The surface this binder covers is a patch of short strand segments and loops on dTDP-4-dehydrorhamnose 3,5-epimerase from Alphaproteobacteria. It mixes nonpolar side chains, including leucine, proline and valine, with polar and charged ones. The binder is an 84-residue helical miniprotein that faces the patch with its second and third helices and a loop.

The target's sequence is MLEDADRAKQTITADGDIIRADLIDGLRFKDVKNVTARNGVVTELWRPEWLGPETQPAHIVYATLAGFCETNWHCHKRQNDLLFVVRGLIKIAFYDDRDASSTCGKLNVFPFSYVRPTLIAIPNGVWHALKNLDGQEAAYITMNDTAFMYEAPDDYRRPPGDASLPKPF

The binder starts as GLEEMERELEELLSQVGPENGWIKQLIEFLIRFIQQVMAGAPREDLEDYFEVLKSGLQEVSEEQRENHSEFFQVFEDFEDEFLS

In silico complex, binder last:
Amino acid sequence: MLEDADRAKQTITADGDIIRADLIDGLRFKDVKNVTARNGVVTELWRPEWLGPETQPAHIVYATLAGFCETNWHCHKRQNDLLFVVRGLIKIAFYDDRDASSTCGKLNVFPFSYVRPTLIAIPNGVWHALKNLDGQEAAYITMNDTAFMYEAPDDYRRPPGDASLPKPF
Amino acid sequence: GLEEMERELEELLSQVGPENGWIKQLIEFLIRFIQQVMAGAPREDLEDYFEVLKSGLQEVSEEQRENHSEFFQVFEDFEDEFLS
């Protein structure tokens, strides 16, 4: 399989600002395209060749975030996530808590919206938290490579004020 | 002012058909942005709005810019006010 356009390996975009050399190791952003059609807009969110073989969706969730609300920090031990903001403006914080990582301790915080459509690849072990910056409900899709295990979920959470993690926002 | 820009954008939005859905989304986003400015949103949040909108606008083709020049003029006027 050809190595597809990995945002960590591709530093060339129209704006350049979202693809930065100071990203958490393994955190990747891929610009995708809003395509105008006769009756709306079509945006392709994922193809198997885009972000490498370790990021293959097995479970897809559509979620909403009420105005001005924040999520907890979320982390997965084995699960890799893809995330896409489909409506609104969501600020996302990422924190690398992986002892063996070259970017351990690094915090990244960026805004995302459907008007600059971006597919976000979050490696396991990296914490993430979302904040809706607007009073209108926002929405996002997550796609992950492991189906949710109801009896032993690979889902670790901490509140935004937890002293063991930085403040996300 | 901002209220007049919002009204102008709403008029432009009413004139855009579904075949220009991308432009329609950009106009709607700027309307939301202006509403957040008028509501007194924190400057940090407004700067995030601006960053995302400006980046999204860079993807619009030259042909679409010419076809929707009134929208882009309102954005430029807003940008001047926002950055001043």

Nothing here is measured: the structures are models, and each effect on binding is a computational judgment of the modelled interface. Each variant makes its replacements in the template, meaning the best design so far.

What happens if the binder's second helix takes Gln25 to Lys and Phe29 to Arg? Gln25 rests against the target's Val41 and Tyr114, and Phe29 against Ser113, Tyr114 and Val115. The result is a large predicted loss, and the binder can no longer be placed reliably. Positive charges probably suit this partly nonpolar surface poorly, though either replacement could be responsible.

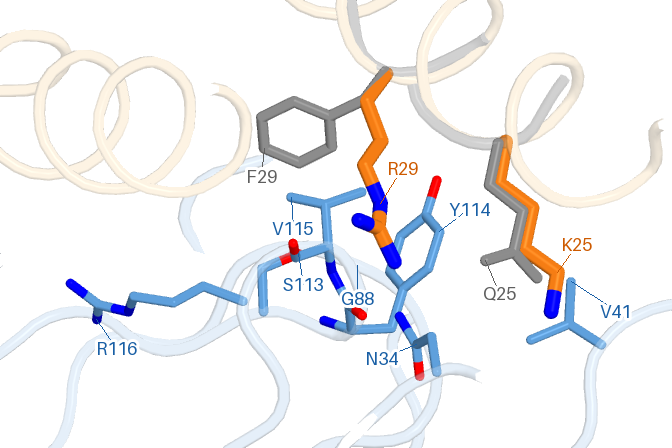
Gln25 to Lys and Phe29 to Arg are overlaid on the template's pose, with old side chains gray, new ones orange, and target residues including Val41, Tyr114 and Val115 blue. Throughout, dashed lines are the polar contacts of just the one model drawn; the text goes by what most predictions agree on, which may be fewer bonds.

How does the binder fare with Gln36 to Met and Ser55 to Glu? Gln36, in the second helix, touches the target's Asp134, while Ser55, in the third, touches Arg116. The pair is predicted to diminish binding. Both new residues keep those partners, but the binder's Glu51 loses its salt bridge to Arg116 and its contact with the target's Pro111. Glu55 may compete for the arginine.

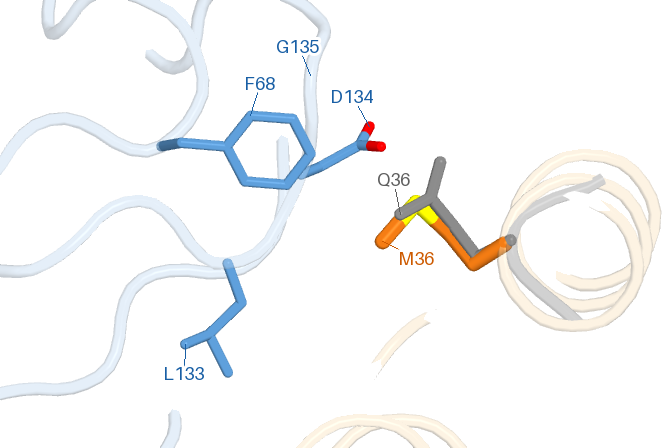
Gln36 to Met is shown with the target's Phe68, Leu133 and Asp134.

What about Glu19 to Lys with Val52 to Ala? The backbone of Glu19, in a binder loop, hydrogen-bonds to that of the target's Arg38. Val52, in the third helix, sits among the target's Leu89, Pro111, Ser113 and Arg116. This variant is predicted to be strongly deleterious, and it yields no dependable model of the complex. Alanine may be too small to fill the space that valine occupies.

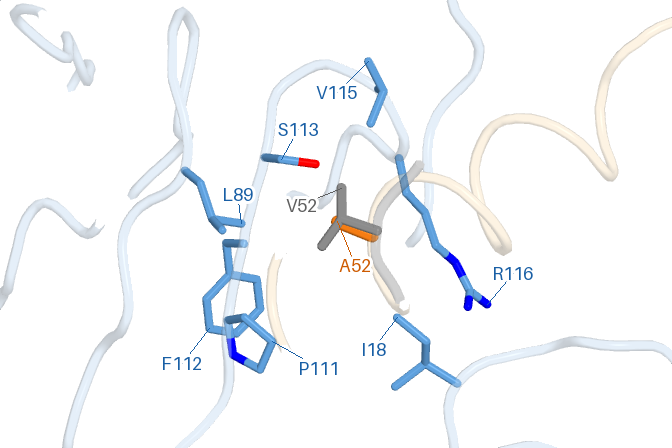
Val52 to Ala is shown among the target's Leu89, Pro111, Ser113 and Arg116.

What does Gln36 to Met do alongside Asn20 to Thr? The binder's Gln36 lies against the target's Asp134, and its loop residue Asn20 only grazes Thr36. The answer is a predicted loss. Thr20 has no lasting contact, and Met36 merely brushes the target's Leu133 and Asp134. Both Met36 variants fall behind, which suggests, without isolating the cause, that a side chain unable to donate a hydrogen bond is a poor partner for this aspartate.

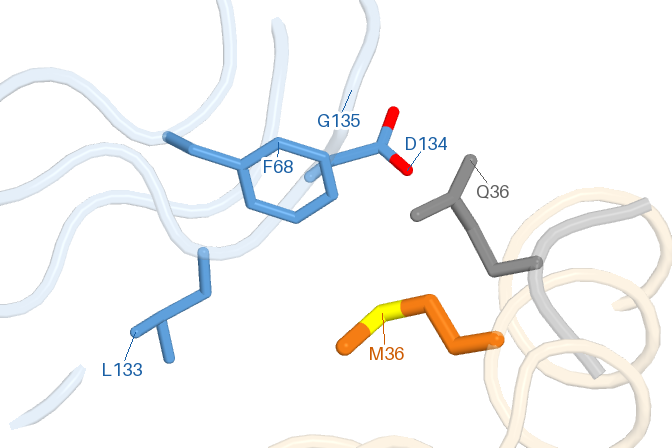
Gln36 to Met appears beside the target's Leu133, Asp134 and Gly135.

Where do Glu19 to Lys and Ser55 to Leu leave the binder? In the template, these positions meet the target's Arg38 backbone and Arg116, respectively. The combination is predicted to be deleterious. Lys19 loses the backbone hydrogen bond, and although Leu55 touches Arg116, the binder's Glu51 and Val52 lose their interactions with that arginine, perhaps through crowding. The loss is milder than when Lys19 accompanies Ala52, hinting that shrinking Val52 carries its own cost.

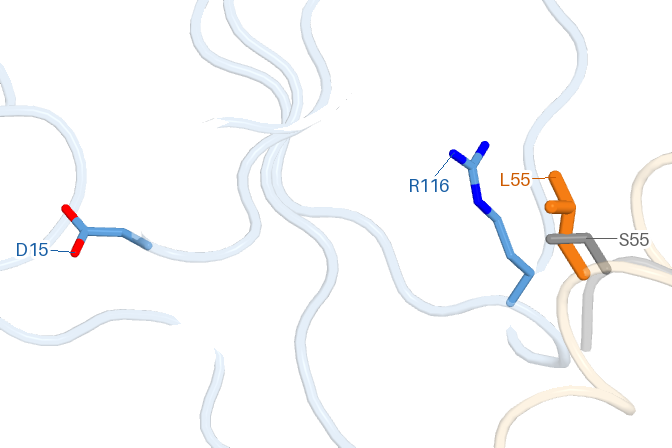
Ser55 to Leu is drawn with the target's Asp15 and Arg116.

What follows from Gln36 to Asn and Glu62 to Gln? Gln36 contacts the target's Asp134, while Glu62, in the binder's fourth helix, has no regular partner on the target. This is a predicted gain, and the variant becomes the template. Asn36 hydrogen-bonds to Asp134, and the binder's Phe29 now reaches the target's Leu89, although its Tyr49 packs less against Asp134. The shorter amide plausibly puts its donor in a better place for the carboxylate, but a contribution from Gln62 cannot be excluded.

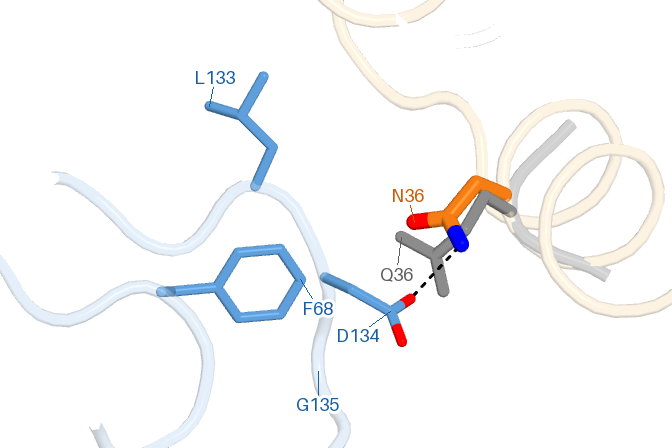
Gln36 to Asn is shown near the target's Phe68, Leu133 and Asp134.

Does the length of the third helix's acids matter, as in Asp45 to Glu and Glu51 to Asp? In this template, Asp45 lightly touches the target's Leu133, and Glu51 does the same at Pro111. The exchange is predicted to be neutral, so the template stays. Glu45 forms a salt bridge with the target's Lys131, and Asp51 hydrogen-bonds to Thr11 and touches Ile18. These added contacts bring no evident advantage, possibly because water serves such polar groups about as well.

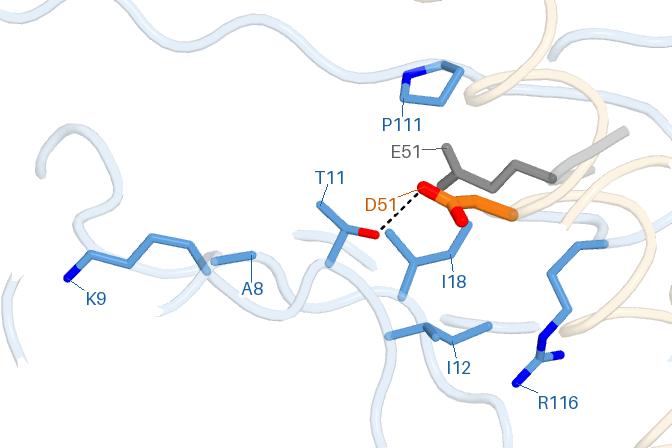
Glu51 to Asp appears with the target's Thr11, Ile18, Pro111 and Arg116.

How does the second helix respond to Phe29 to Trp and Arg32 to Tyr? Phe29 lies against the target's Leu89, Ser113, Tyr114 and Val115, while Arg32 skims Asp134 and Gln136. The replacements are predicted to diminish binding sharply. There is no trustworthy bound arrangement to inspect, but tryptophan's larger ring may not fit where phenylalanine does.

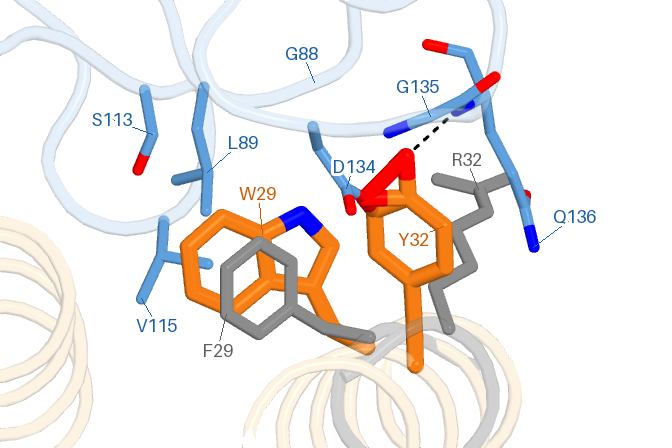
Phe29 to Trp and Arg32 to Tyr are shown with the target's Leu89, Val115, Asp134 and Gln136.

And if Phe29 to Trp comes with Glu51 to Tyr? Phe29 occupies the patch around the target's Leu89 and Val115, and Glu51 just reaches Pro111. A large predicted loss follows again, with the binder's position left uncertain. Trp29 is common to both variants and is the likelier cause, though it is never tested alone.

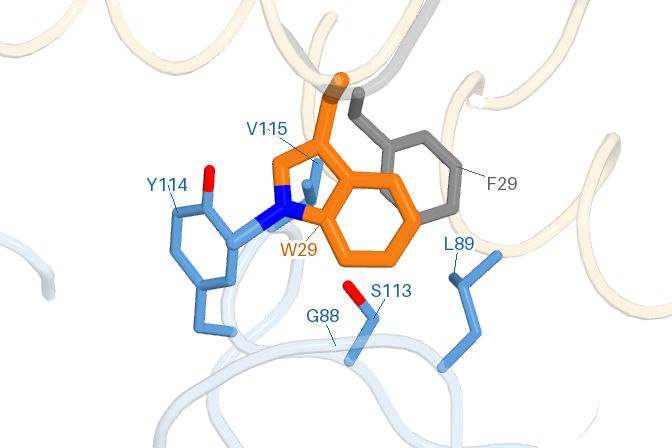
Phe29 to Trp is drawn among the target's Leu89, Ser113, Tyr114 and Val115.

What of Phe29 to Val, together with Glu19 to Arg? Phe29 covers that same patch, and Glu19 both touches the target's Arg38 and bonds to its backbone. This too is predicted to be strongly deleterious, and no reliable complex emerges. Charged, larger and smaller residues at binder position 29 all accompany large losses. Each comes with a second replacement, but the pattern suggests a site closely matched to phenylalanine.

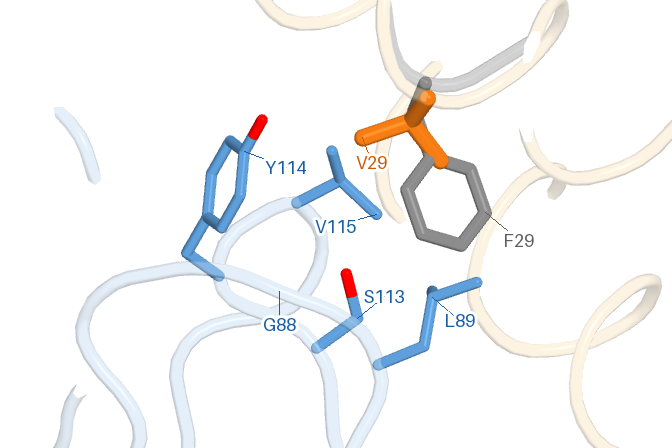
Phe29 to Val is drawn with the target's Leu89, Ser113, Tyr114 and Val115.

What is the effect of Glu44 to Gln and Glu59 to Asp in the third helix? Glu44 has no persistent target contact here, while Glu59 forms a salt bridge with the target's Lys33. Predicted binding is essentially unchanged, and the template is kept. Gln44 stays unengaged and Asp59 preserves the bridge, so charge may matter more than reach at position 59.

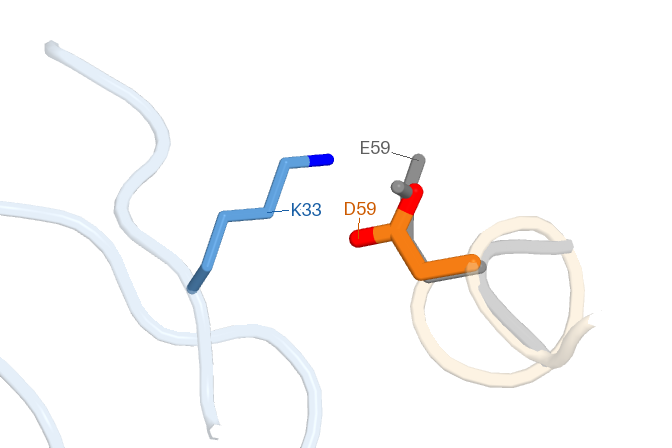
Glu59 to Asp is shown with the target's Lys33.

How do Pro18 to Glu and Glu51 to Val play out? The binder's loop residue Pro18 touches the target's Asn39 and shares a backbone hydrogen bond with Gly40, while Glu51 grazes Pro111. The variant is predicted to be neutral and is not carried forward. Glu18 keeps the Asn39 contact without the backbone bond. Meanwhile, the binder's Val51 and Ser55 meet the target's Ile18, and its Lys54 meets Ile12, so gains and losses may cancel.

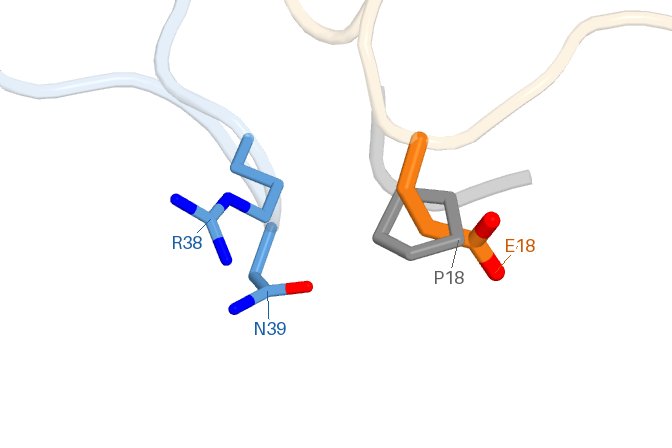
Pro18 to Glu appears beside the target's Arg38 and Asn39.

What if two acids turn nonpolar, with Glu19 to Leu and Glu51 to Leu? Glu19 holds the backbone bond to the target's Arg38, and Glu51 has only its light contact with Pro111. The outcome is a predicted loss. Leu51 settles against the target's Thr11, Ile18 and Pro111, but Leu19 touches Arg38 without the hydrogen bond, and the binder's Pro18 leaves Asn39. Loosening the loop may cost more than the new packing returns.

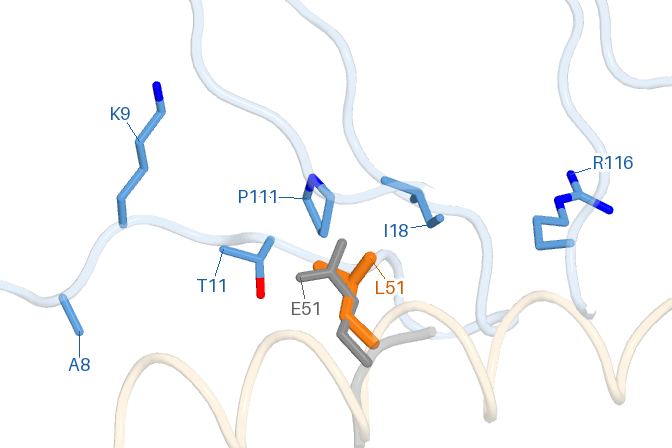
Glu51 to Leu is shown among the target's Thr11, Ile18 and Pro111.

What comes of Arg32 to Ala and Glu44 to Asn? In this template, Arg32 only brushes the target's Asp134 and Gln136, and Glu44 has no settled partner. The pair is predicted to diminish binding. Ala32 still grazes Asp134, Asn44 stays unengaged, and the binder's Val52 loses touch with the target's Ser113. These small shifts do not clearly explain the result.

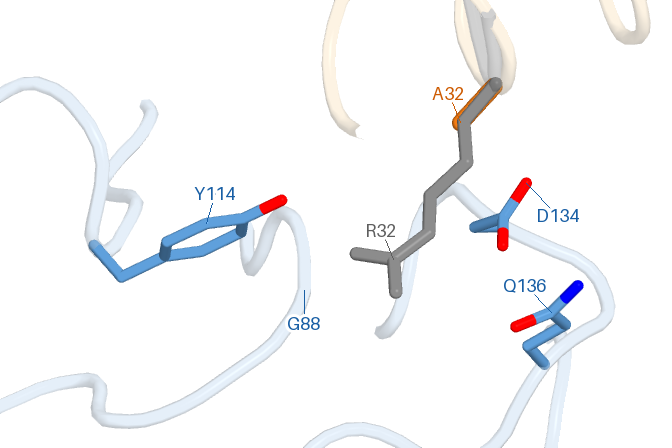
Arg32 to Ala is drawn with the target's Tyr114, Asp134 and Gln136.

How does the binder take Ala41 to Arg and Ser55 to Gly? Ala41, in the loop between the second and third helices, makes no sustained target contact, while Ser55 touches the target's Arg116. Together they are predicted to boost binding, and both enter the template. Arg41 lies against the target's Phe68, Gly55 scarcely meets Arg116, and the binder's Tyr49 packs against Asp134 again. Arginine pairs well with aromatic rings, and glycine may give Arg116 room, so either could contribute.

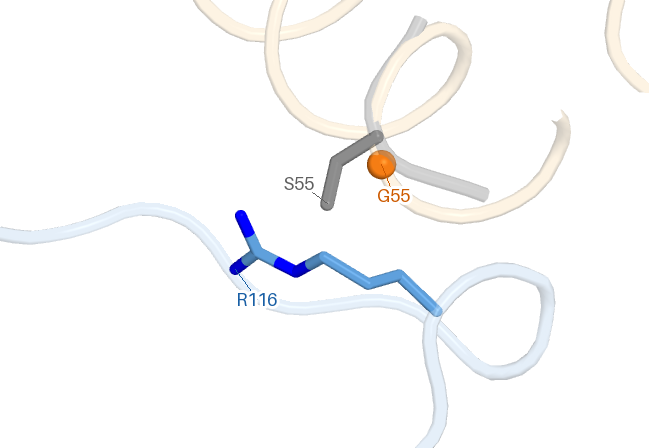
Ser55 to Gly is shown beside the target's Arg116.

What happens with Trp22 to Gln in the second helix and Tyr49 to Trp in the third? Trp22 rests on the target's Asn34, while Tyr49 touches Leu89 and Asp134 and hydrogen-bonds to the latter. The variant is predicted to be beneficial and becomes the template. Gln22 keeps the Asn34 contact and hydrogen-bonds to that residue's backbone and to the target's Thr36. Trp49 retains tyrosine's packing partners but drops its hydrogen bond. An amide seems well suited to the polar spot around Asn34, though the credit cannot be divided between the replacements.

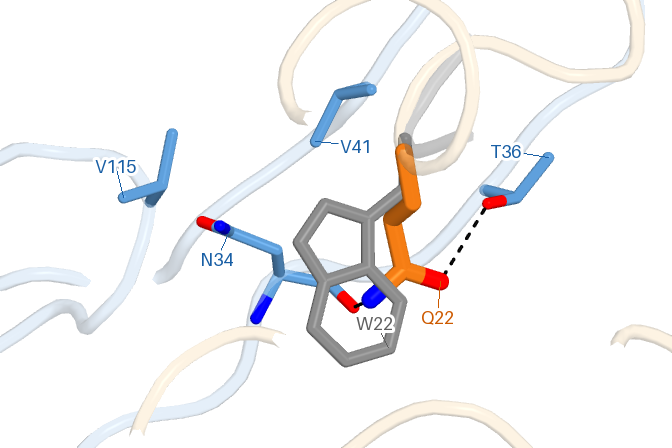
Trp22 to Gln appears with the target's Asn34, Thr36, Val41 and Val115.

What do Glu19 to Asp and Val52 to Phe bring? Glu19 pairs with the target's Arg38 backbone, and Val52 nestles against Leu89, Pro111 and Arg116. They bring a large predicted loss. Asp19 keeps the Arg38 interactions, and Phe52 reaches further, to the target's Ile18, Phe112, Ser113 and Val115. However, the binder's Asp48 stops packing against the target's Lys91, and its Glu51 loses both Pro111 and the Arg116 salt bridge. The bulky ring probably makes its contacts at its neighbors' expense.

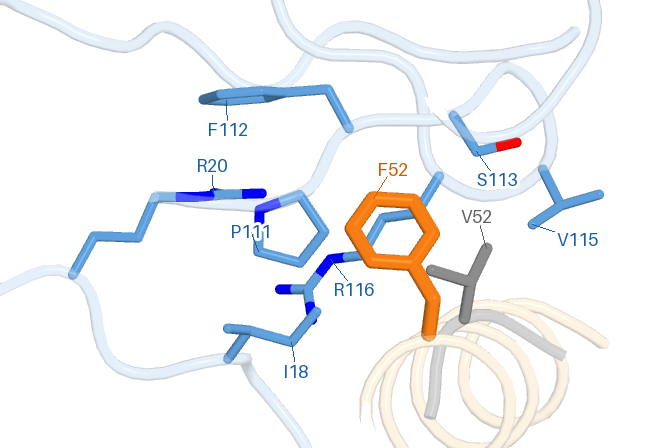
Val52 to Phe is shown among the target's Ile18, Pro111, Phe112, Val115 and Arg116.

The best design overall therefore carries Trp22 to Gln, Gln36 to Asn, Ala41 to Arg, Tyr49 to Trp, Ser55 to Gly and Glu62 to Gln. It shows a large predicted gain over the start, and its interface is modelled with confidence.

Its sequence is GLEEMERELEELLSQVGPENGQIKQLIEFLIRFIQNVMAGRPREDLEDWFEVLKGGLQEVSQEQRENHSEFFQVFEDFEDEFLS

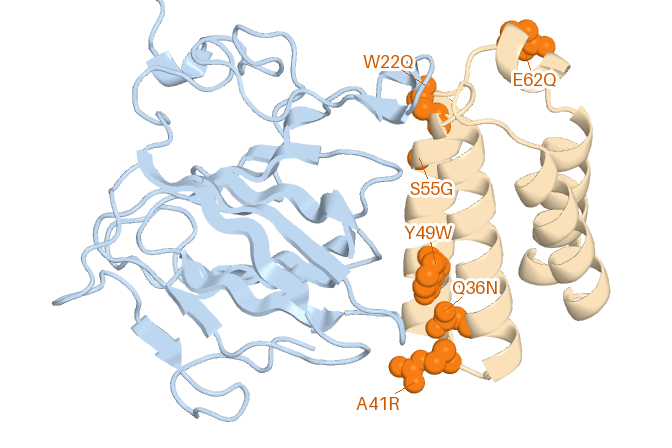
The whole final complex is shown with the target pale blue, the binder pale orange, and side chains that differ from the start as orange spheres.

For this target, the predictions favor a closely fitted nonpolar center: the binder's Leu26, Phe29 and Val52 over the target's Leu89, Pro111 and Val115, with an aromatic residue at binder position 49. Around it they favor amides that can hydrogen-bond, with Gln22 facing the target's Asn34 and Thr36, and Asn36 facing Asp134. The best design also matches charges. Its Arg32 meets the target's Asp134, its Glu44 and Asp48 meet Lys91, its Glu51 meets Arg116, and its Glu59 meets Lys33. Arginine at binder position 41, against the target's Phe68, is favored in combination with glycine at 55.

Although every replacement is judged as part of a pair, the predictions argue against replacing the binder's Phe29, shrinking or enlarging Val52, putting methionine at 36, or adding bulk at 55. They also favor keeping the loop at Pro18 and Glu19 bonded to the target's backbone. Extra contacts around the target's Ile18 bring no predicted gain in any variant that makes them, so a good fit at the center appears to matter more than a wider footprint.